The surface we were trying to cover belonged to a peptidylprolyl isomerase: a pocket lined with aromatic and aliphatic side chains, the loops around its rim, and a neighbouring stretch of sheet. Our binder was a nanobody. Every structure and change in binding here came from computation, and none from experiment.

The target's sequence was: MGLTIEIVAPGDGKTYPRAGDIVSIHYVGTLEDGTQFDSSYDRGRPFQVELGVGAVIKGWEEGVLKLSKGEKAILTIPPNLAYGDEGVPSLIPPNALLKFEMQLLEIHRPVS

The nanobody started as: EVQLVESGGGVVQPGRSLRLSCAASGFTFSKYSMHWVRQAPGKGLEWIGNIFISGYTDYNPSLKSLVTISRDDSTNTLYLQMNSLRAEDTAIYYCARQSPGFILPYAQHGYFDSWGKGTLVTVSS

The predicted pose of the binder on its target:
């Protein structure tokens, strides 16, 4: 259907990212059956994401904007907001619904 | 076609500084996050850092005090400034373009959709 967000632990409820921000996120990505396909924890550092520039799948661009600083949530992302009919060969099947448990750690707002 | 060409490598003495360049062509350079990665002899790839579209930079914590990444969007050029070079900084240095819309850094080549051929830096007395 569409993007859904389940709050696991609330954030500060005040500080929200916006397009143009760079955010730090720890995440674990799983397929609907629970198979892990990616994790920032396995790489030993949070993933840095520049929002609003098409750097990540659409479900991340939409969903991360709804989290406050410190918030931990599970995003359930339908394939049309992820990798669609094509998937990612050997990793993400076609038409896969993806789950990301993520925590928004920091928001860096560039100054012009 | 996308091309990334590193230059500025060579043999330098320990303690010296060196500035590497990466000339980009075939794409709108200003719309991409750009990275520097190195590979020392017999070692795996080591991420140095990146510069975002906004100009904000992020660095490997172990290298943060030794390196500075900058970009000049008017000349489509990415730079790496390295200071106080040591023998362990001997490596092939690559620039890489971050894949848009691709968040699977576990599959590391997929995270970077274009790489340069690299420039060799040898730190030797």
């Amino acid at each position: 259907m569409g993007l859904t967000i389940e709050i696991v632990a609330p954030g500060d409820g005040k500080t929200y990212p916006r397009a143009g921000d760079i955010v730090s996120i720890h995440y674990v990505g799983t397929l609907e059956d629970g198979t892990q396909f990616d994790s920032s924890y396995d790489r030993g550092r949070p993933f840095q994401v520049e929002l609003g520039v098409g750097a990540v799948i659409k479900g991340w661009e939409e969903g991360v904007l709804k989290l406050s600083k410190g918030e931990k949530a599970i995003l359930t992302i339908p394939p049309n907001l992820a990798y669609g009919d094509e998937g990612v060969p050997s990793l993400i099947p076609p038409n896969a619904l993806l789950k990301f448990e993520m925590q928004l750690l920091e928001i860096h707002r560039p100054v012009s | 076609e996308v091309q990334l060409v590193e230059s500025g490598g060579g043999v330098v003495q320990p303690g010296r500084s060196l500035r590497l360049s990466c000339a980009a062509s075939g794409f709108t350079f200003s719309k991409y996050s750009m990275h520097w990665v190195r590979q020392a002899p017999g070692k795996g790839l080591e991420w140095i850092g990146n510069i975002f579209i906004s100009g904000y930079t992020d660095y490997n914590p172990s290298l943060k005090s030794l390196v500075t990444i900058s970009r000049d969007d008017s000349t489509n050029t990415l730079y790496l400034q390295m200071n106080s070079l040591r023998a362990e900084d001997t490596a092939i240095y690559y620039c890489a373009r971050q894949s848009p819309g691709f968040i699977l850094p576990y599959a590391q080549h997929g995270y970077f959709d274009s790489w340069g051929k690299g420039t060799l830096v040898t730190v030797s007395s």

I'll number residues sequentially along each chain, without an antibody scheme. In the starting model, the nanobody's CDR3 loop reached into the pocket with Ile103, while its CDR2 loop lay across the target's strands at Ile22, Gln48 and Glu50. Each step mutated the best design so far, which I'll call the baseline, and was judged against it.

We began with Ile53Val/Pro100Leu. The binder's Ile53 rested against target Glu50 and Val53, with a backbone hydrogen bond to Glu50, while Pro100 only grazed target Gly54 and Ala55. The pair ranked better and became the baseline. The new valine kept the isoleucine's contacts and Leu100 settled against Gly54, although binder Tyr111 eased away from target Phe47. Leucine may have fitted the rim more closely, but neither mutation was tested alone.

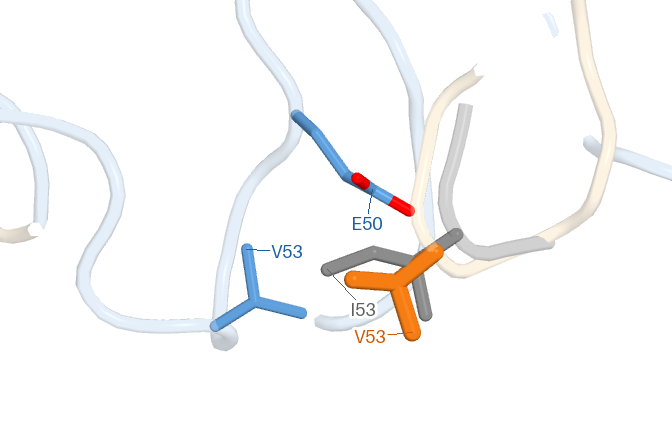
Ile53Val beside target Glu50 and Val53, with the old side chain in gray, the new one in orange and target residues in blue. In every panel, a dashed line is a polar contact in that particular model; only those that persist from model to model count as bonds in the text.

Next came Phe52Lys/Gln108Met. In CDR2, Phe52 lay across target Ile22, Gln48 and Glu50, whereas Gln108 in CDR3 had no lasting contact with the target. This variant scored far below the baseline. It could not be placed on the target reliably, so there were no new contacts to inspect. I suspected the exchange of a broad ring for a flexible, charged chain, though the methionine could have contributed.

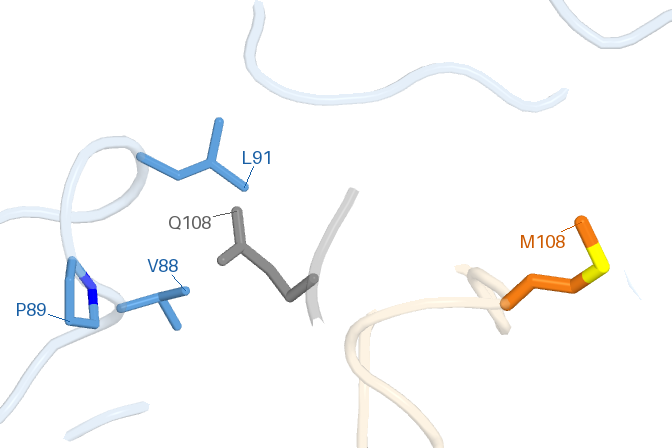
Gln108Met, with the variant laid onto the earlier design's pose, near target Val88, Pro89 and Leu91.

Ile103Val took us into the pocket. There the binder's isoleucine touched target Val56, Ile57, Trp60 and Phe100, and its backbone hydrogen-bonded to Tyr83. The mutation was predicted to be harmless but no real gain, so Ile103 stayed. Valine kept those partners and added contact with target Phe47 and a backbone hydrogen bond to Tyr27, while binder Tyr111 returned to Phe47. Apparently either branched, hydrophobic side chain suited the pocket.

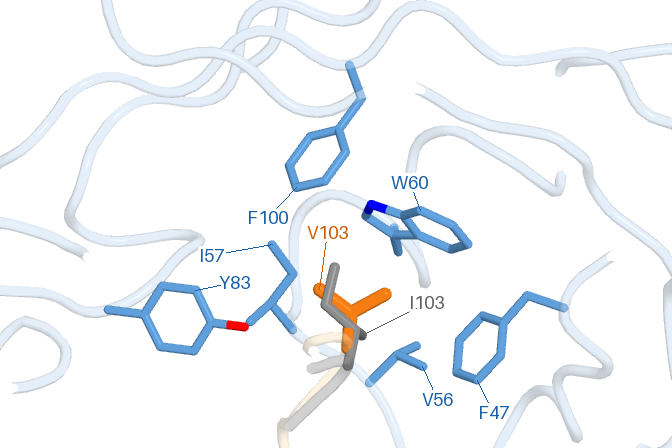
Ile103Val among target Phe47, Val56, Ile57, Trp60, Tyr83 and Phe100.

Back in CDR2, Tyr56Ile replaced a ring that leaned on target Ile22 and His108. The result ranked far worse than the baseline, and no dependable bound structure emerged. Isoleucine is hydrophobic, but it is shorter and branches close to the backbone. My reading was that this patch called for the reach and flat face of an aromatic ring.

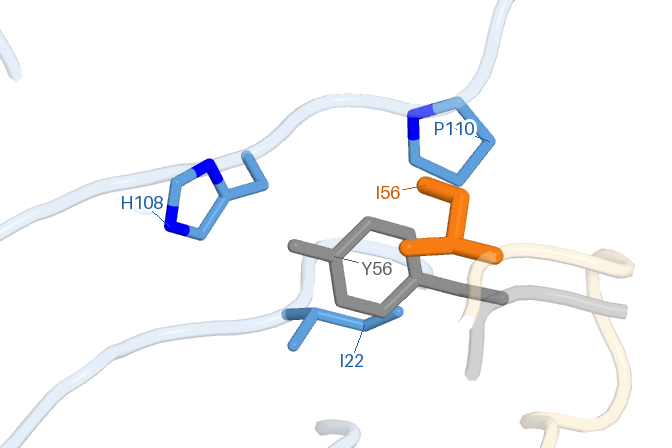
Tyr56Ile beside target Ile22, His108 and Pro110.

Ile103Pro revisited the binder residue that sat among target Val56, Ile57, Trp60 and Phe100 and bonded through its backbone to Tyr83. Proline was predicted to be harmful, and its position in the complex was uncertain. Its ring closes onto the backbone, so it may have constrained the loop and filled the pocket less well than either isoleucine or valine.

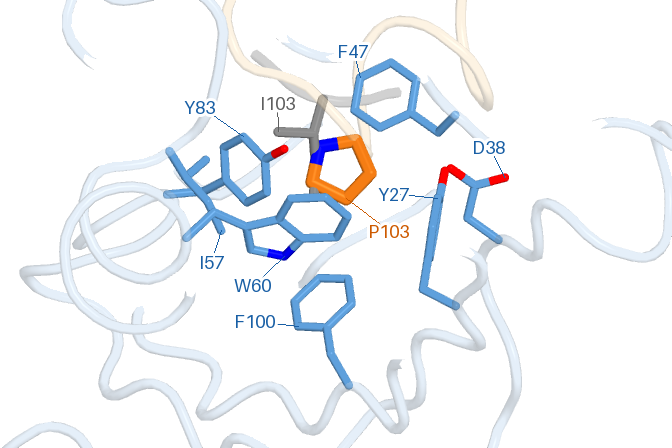
Ile103Pro with target residues including Tyr27, Ile57, Trp60 and Tyr83.

The following step, Phe52His/Leu104Arg, changed both loops. Binder Phe52 covered target Ile22, Gln48 and Glu50, and Leu104 nestled against target Phe37, Asp38 and Leu91. Together the mutations scored far below the baseline, without a trustworthy pose. You might have pictured arginine pairing with Asp38, but the leucine's other neighbours were nonpolar. Both mutations made a hydrophobic contact more polar, and either could have been responsible.

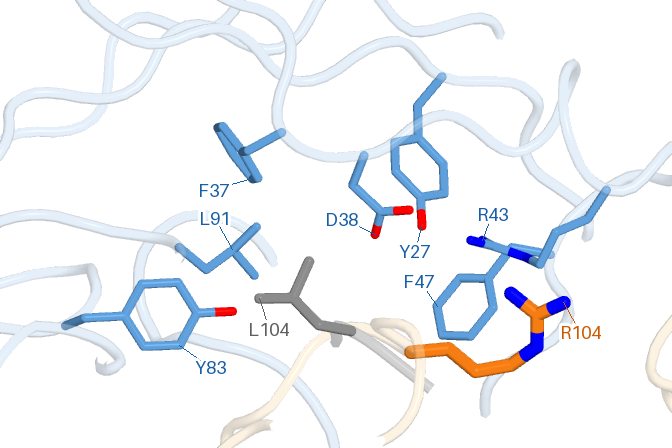
Leu104Arg with target residues including Phe37, Asp38, Arg43 and Leu91.

Tyr106Phe/Tyr111Arg altered two tyrosines of CDR3. Tyr106 lay against target Arg43, and Tyr111 just brushed target Phe47. This combination was expected to reduce affinity, and how it would sit on the target remained unclear. One mutation removed a hydroxyl able to form hydrogen bonds, and the other brought a charge towards a nonpolar side chain. Both were plausible costs that this step could not separate.

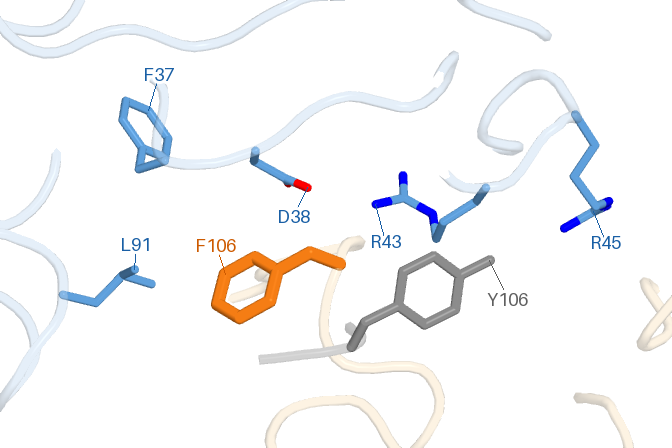
Tyr106Phe near target Phe37, Asp38, Arg43, Arg45 and Leu91.

Then we had Phe52Arg on its own, at the binder ring spanning target Ile22, Gln48 and Glu50. It ranked far worse, with no convincing placement. Here the loss could be assigned to position 52. A nearby glutamate evidently wasn't enough to make a positive charge welcome, probably because the site depended on a ring covering Ile22 and the carbon portions of its polar neighbours. That also fitted the earlier variants carrying lysine or the smaller, more polar histidine.

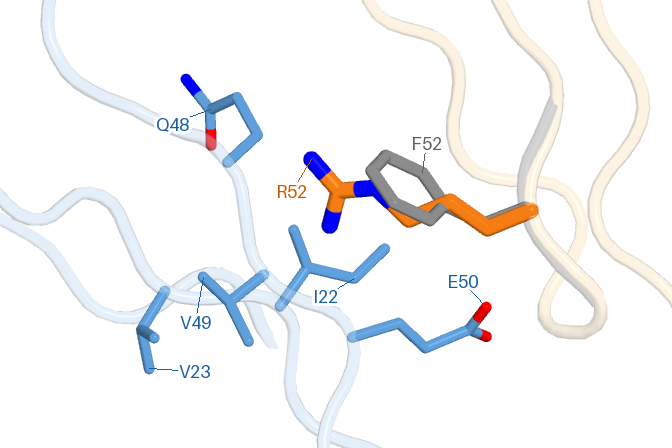
Phe52Arg, with the variant laid onto the earlier design's pose, near target residues including Ile22, Gln48 and Glu50.

Asp58Phe changed a CDR2 residue that formed a salt bridge with target Arg45 and touched Gln48. The variant scored below the baseline. Its bound geometry was unresolved, but phenylalanine cannot make a salt bridge, and the likely lesson was that extra hydrophobic surface did not repay the loss of a matched charge.

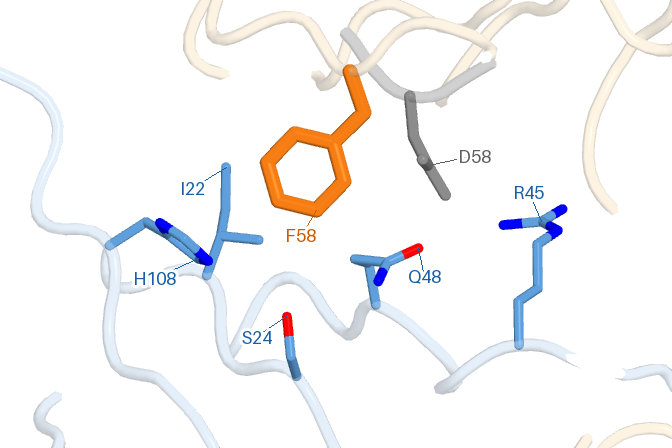
Asp58Phe with target Ile22, Ser24, Arg45, Gln48 and His108.

With Ala107Tyr we moved to a CDR3 position that had no persistent partner on the target. The mutation was predicted to be helpful, and it was carried into the baseline. The tyrosine found no steady partner either, and binder Pro105 lost its contact with target Phe47. The contacts therefore didn't explain the gain, and an effect on loop shape was only a guess.

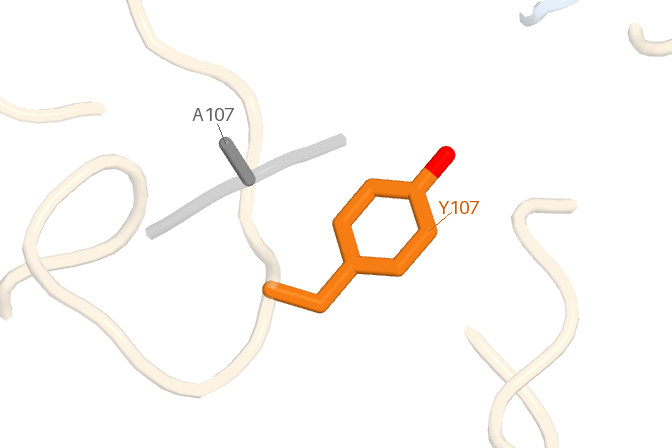
Ala107Tyr, with the old binder laid onto the new pose and no target residue close enough to draw.

On that baseline came Gly101Val/His109Ile. The binder's Gly101 made backbone-to-backbone hydrogen bonds with target Gly54 and Ala55, and His109 touched target Val88. The pair ranked far worse and gave no reliable picture of the complex. Glycine lets backbones approach closely and adopts angles that valine resists, so valine may have disrupted that pairing. I couldn't exclude a cost from the isoleucine.

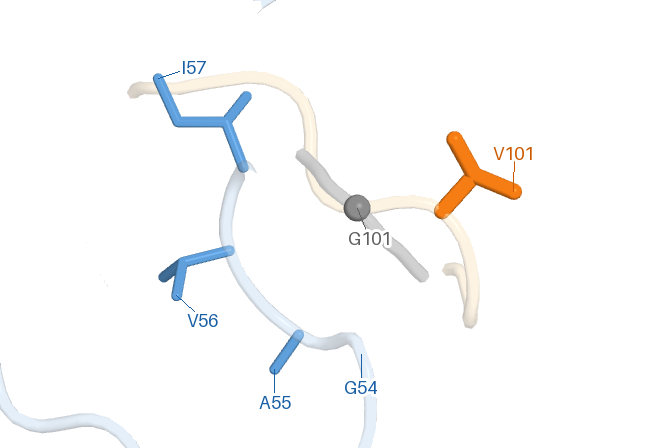
Gly101Val beside target Gly54, Ala55, Val56 and Ile57.

Leu104Val shortened a CDR3 side chain that, in this baseline, reached target Phe37, Asp38, Val88 and Leu91. It was expected to reduce affinity. Of those partners, valine held on to Leu91 alone, which suggested that it was too short to span the site. Notice the contrast with position 103 next door, where trimming to valine had been tolerated.

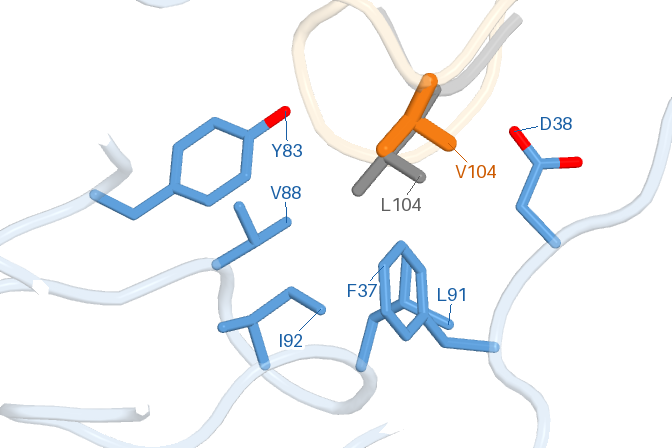
Leu104Val among target Phe37, Asp38, Tyr83, Val88, Leu91 and Ile92.

Ser99Val concerned a residue near the start of CDR3 that only skimmed target Ala55. This one scored below the baseline. Valine made the same glancing contact, so the interface offered no explanation. Perhaps a branched, nonpolar side chain was a poorer fit within the loop itself.

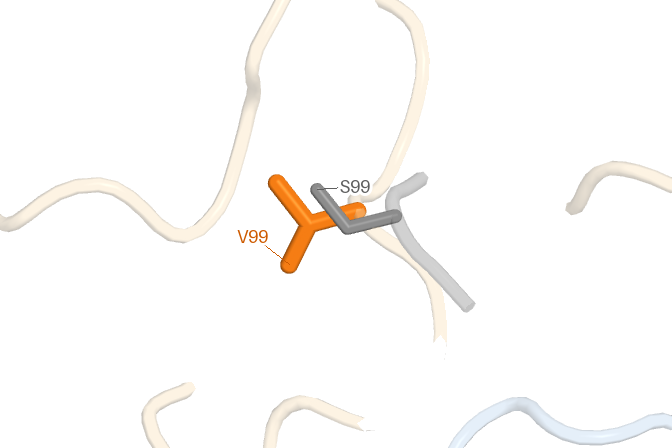
Ser99Val, with no target residue near enough to be shown.

Ser54Ala/Leu104Val paired a CDR2 mutation with one we had already met. Binder Ser54 touched target Pro110 and made a backbone hydrogen bond to Glu50, while Leu104 spanned target Phe37, Asp38, Val88 and Leu91. The combination ranked far worse than the baseline. Alanine preserved the serine's contacts, valine again kept only Leu91, and binder Ile103 gained packing against target Tyr83. Since the drop exceeded that for Leu104Val alone, the serine's hydroxyl probably mattered, although these contacts didn't show how.

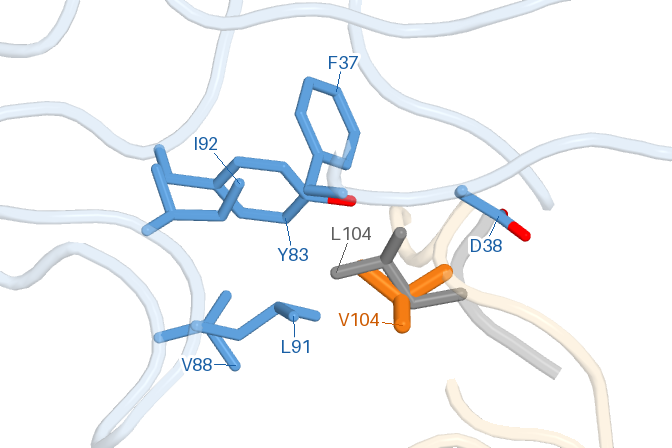
Leu104Val in the double mutant, with target residues including Phe37, Asp38, Val88 and Leu91.

Tyr56Trp/His109Tyr enlarged a ring in each loop. Binder Tyr56 rested on target Ile22 and His108, and binder His109 on target Val88. The variant scored far above the baseline and replaced it. Trp56 kept the same partners, while Tyr109 reached Leu91 as well as Val88. Elsewhere, binder Pro105 regained target Phe47, and Tyr106 both touched and hydrogen-bonded to target Asp38. The larger rings may have covered their patches more fully and helped seat CDR3, but the credit belonged to the pair.

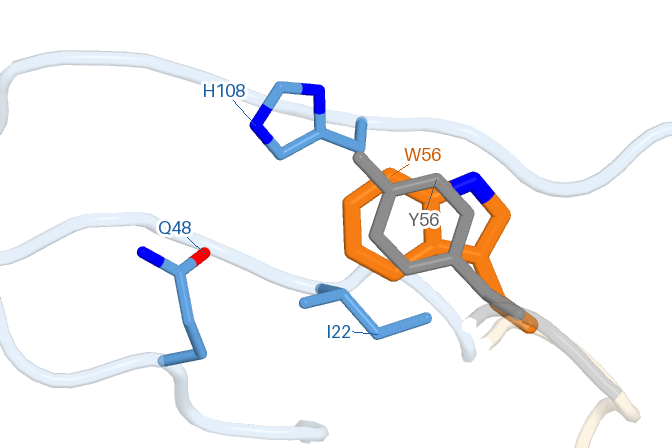
Tyr56Trp beside target Ile22, Gln48 and His108.

Phe52His/Tyr111Met changed the binder ring over target Ile22, Gln48 and Glu50, along with a tyrosine that now lay against target Phe47. It was predicted to be very harmful, and the complex could not be modelled with confidence. That agreed with every other replacement of Phe52, although histidine was never tested alone and losing Tyr111 may have added to the cost.

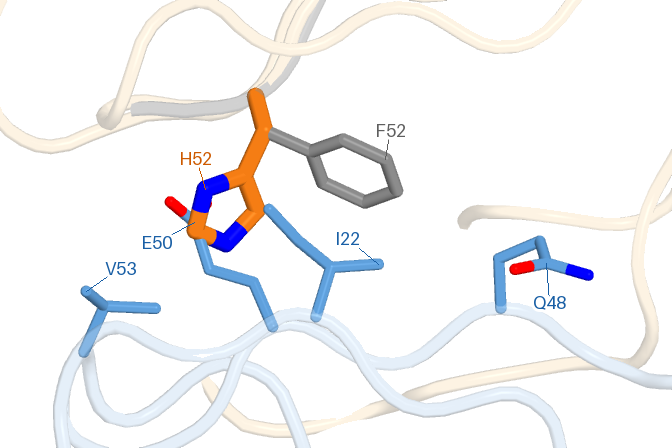
Phe52His, with the variant laid onto the earlier design's pose, near target Ile22, Gln48, Glu50 and Val53.

So the best design overall carried Ile53Val/Tyr56Trp/Pro100Leu/Ala107Tyr/His109Tyr. It ranked far better than the start, and its interface was predicted with confidence.

Its sequence was: EVQLVESGGGVVQPGRSLRLSCAASGFTFSKYSMHWVRQAPGKGLEWIGNIFVSGWTDYNPSLKSLVTISRDDSTNTLYLQMNSLRAEDTAIYYCARQSLGFILPYYQYGYFDSWGKGTLVTVSS

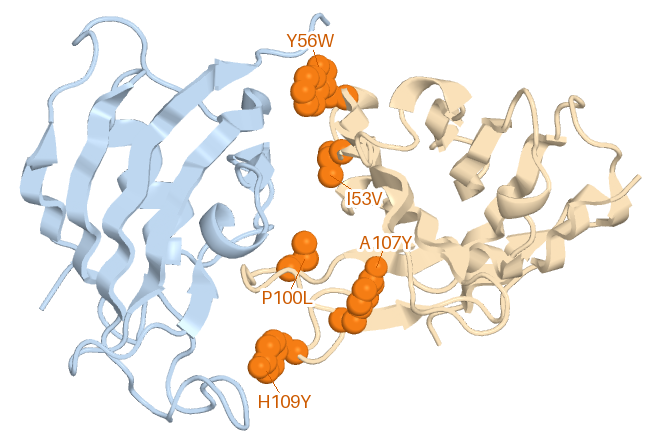
The whole final complex, with the target in pale blue, the binder in pale orange and side chains that differ from the start as orange spheres.

What, then, did this target want from a binder? In CDR3, the predictions favored isoleucine or valine at 103 to occupy the pocket, and leucine at 104 to reach from target Phe37 to Leu91. Binder Gly101 and Phe102 paired with the backbone of the target's rim, and Tyr106 hydrogen-bonded to target Asp38 and Arg43. In CDR2, they favored phenylalanine at 52 and a large aromatic at 56 over target Ile22, serine at 54 beside target Glu50, and aspartate at 58 opposite target Arg45. The binder's Trp56 and Tyr109 were favored as a pair, as were its Val53 and Leu100, while Tyr107 helped without a steady contact.

The predictions argued against arginine at 52, giving up the ring at 56 or the acid at 58, proline at 103, and valine at 99 or 104. Less directly, the paired mutations warned against bulk at 101 and positive charge at 104 or 111. Hydrophobicity alone was not enough in these models, where each side chain also needed the length and shape to suit its own patch of the target.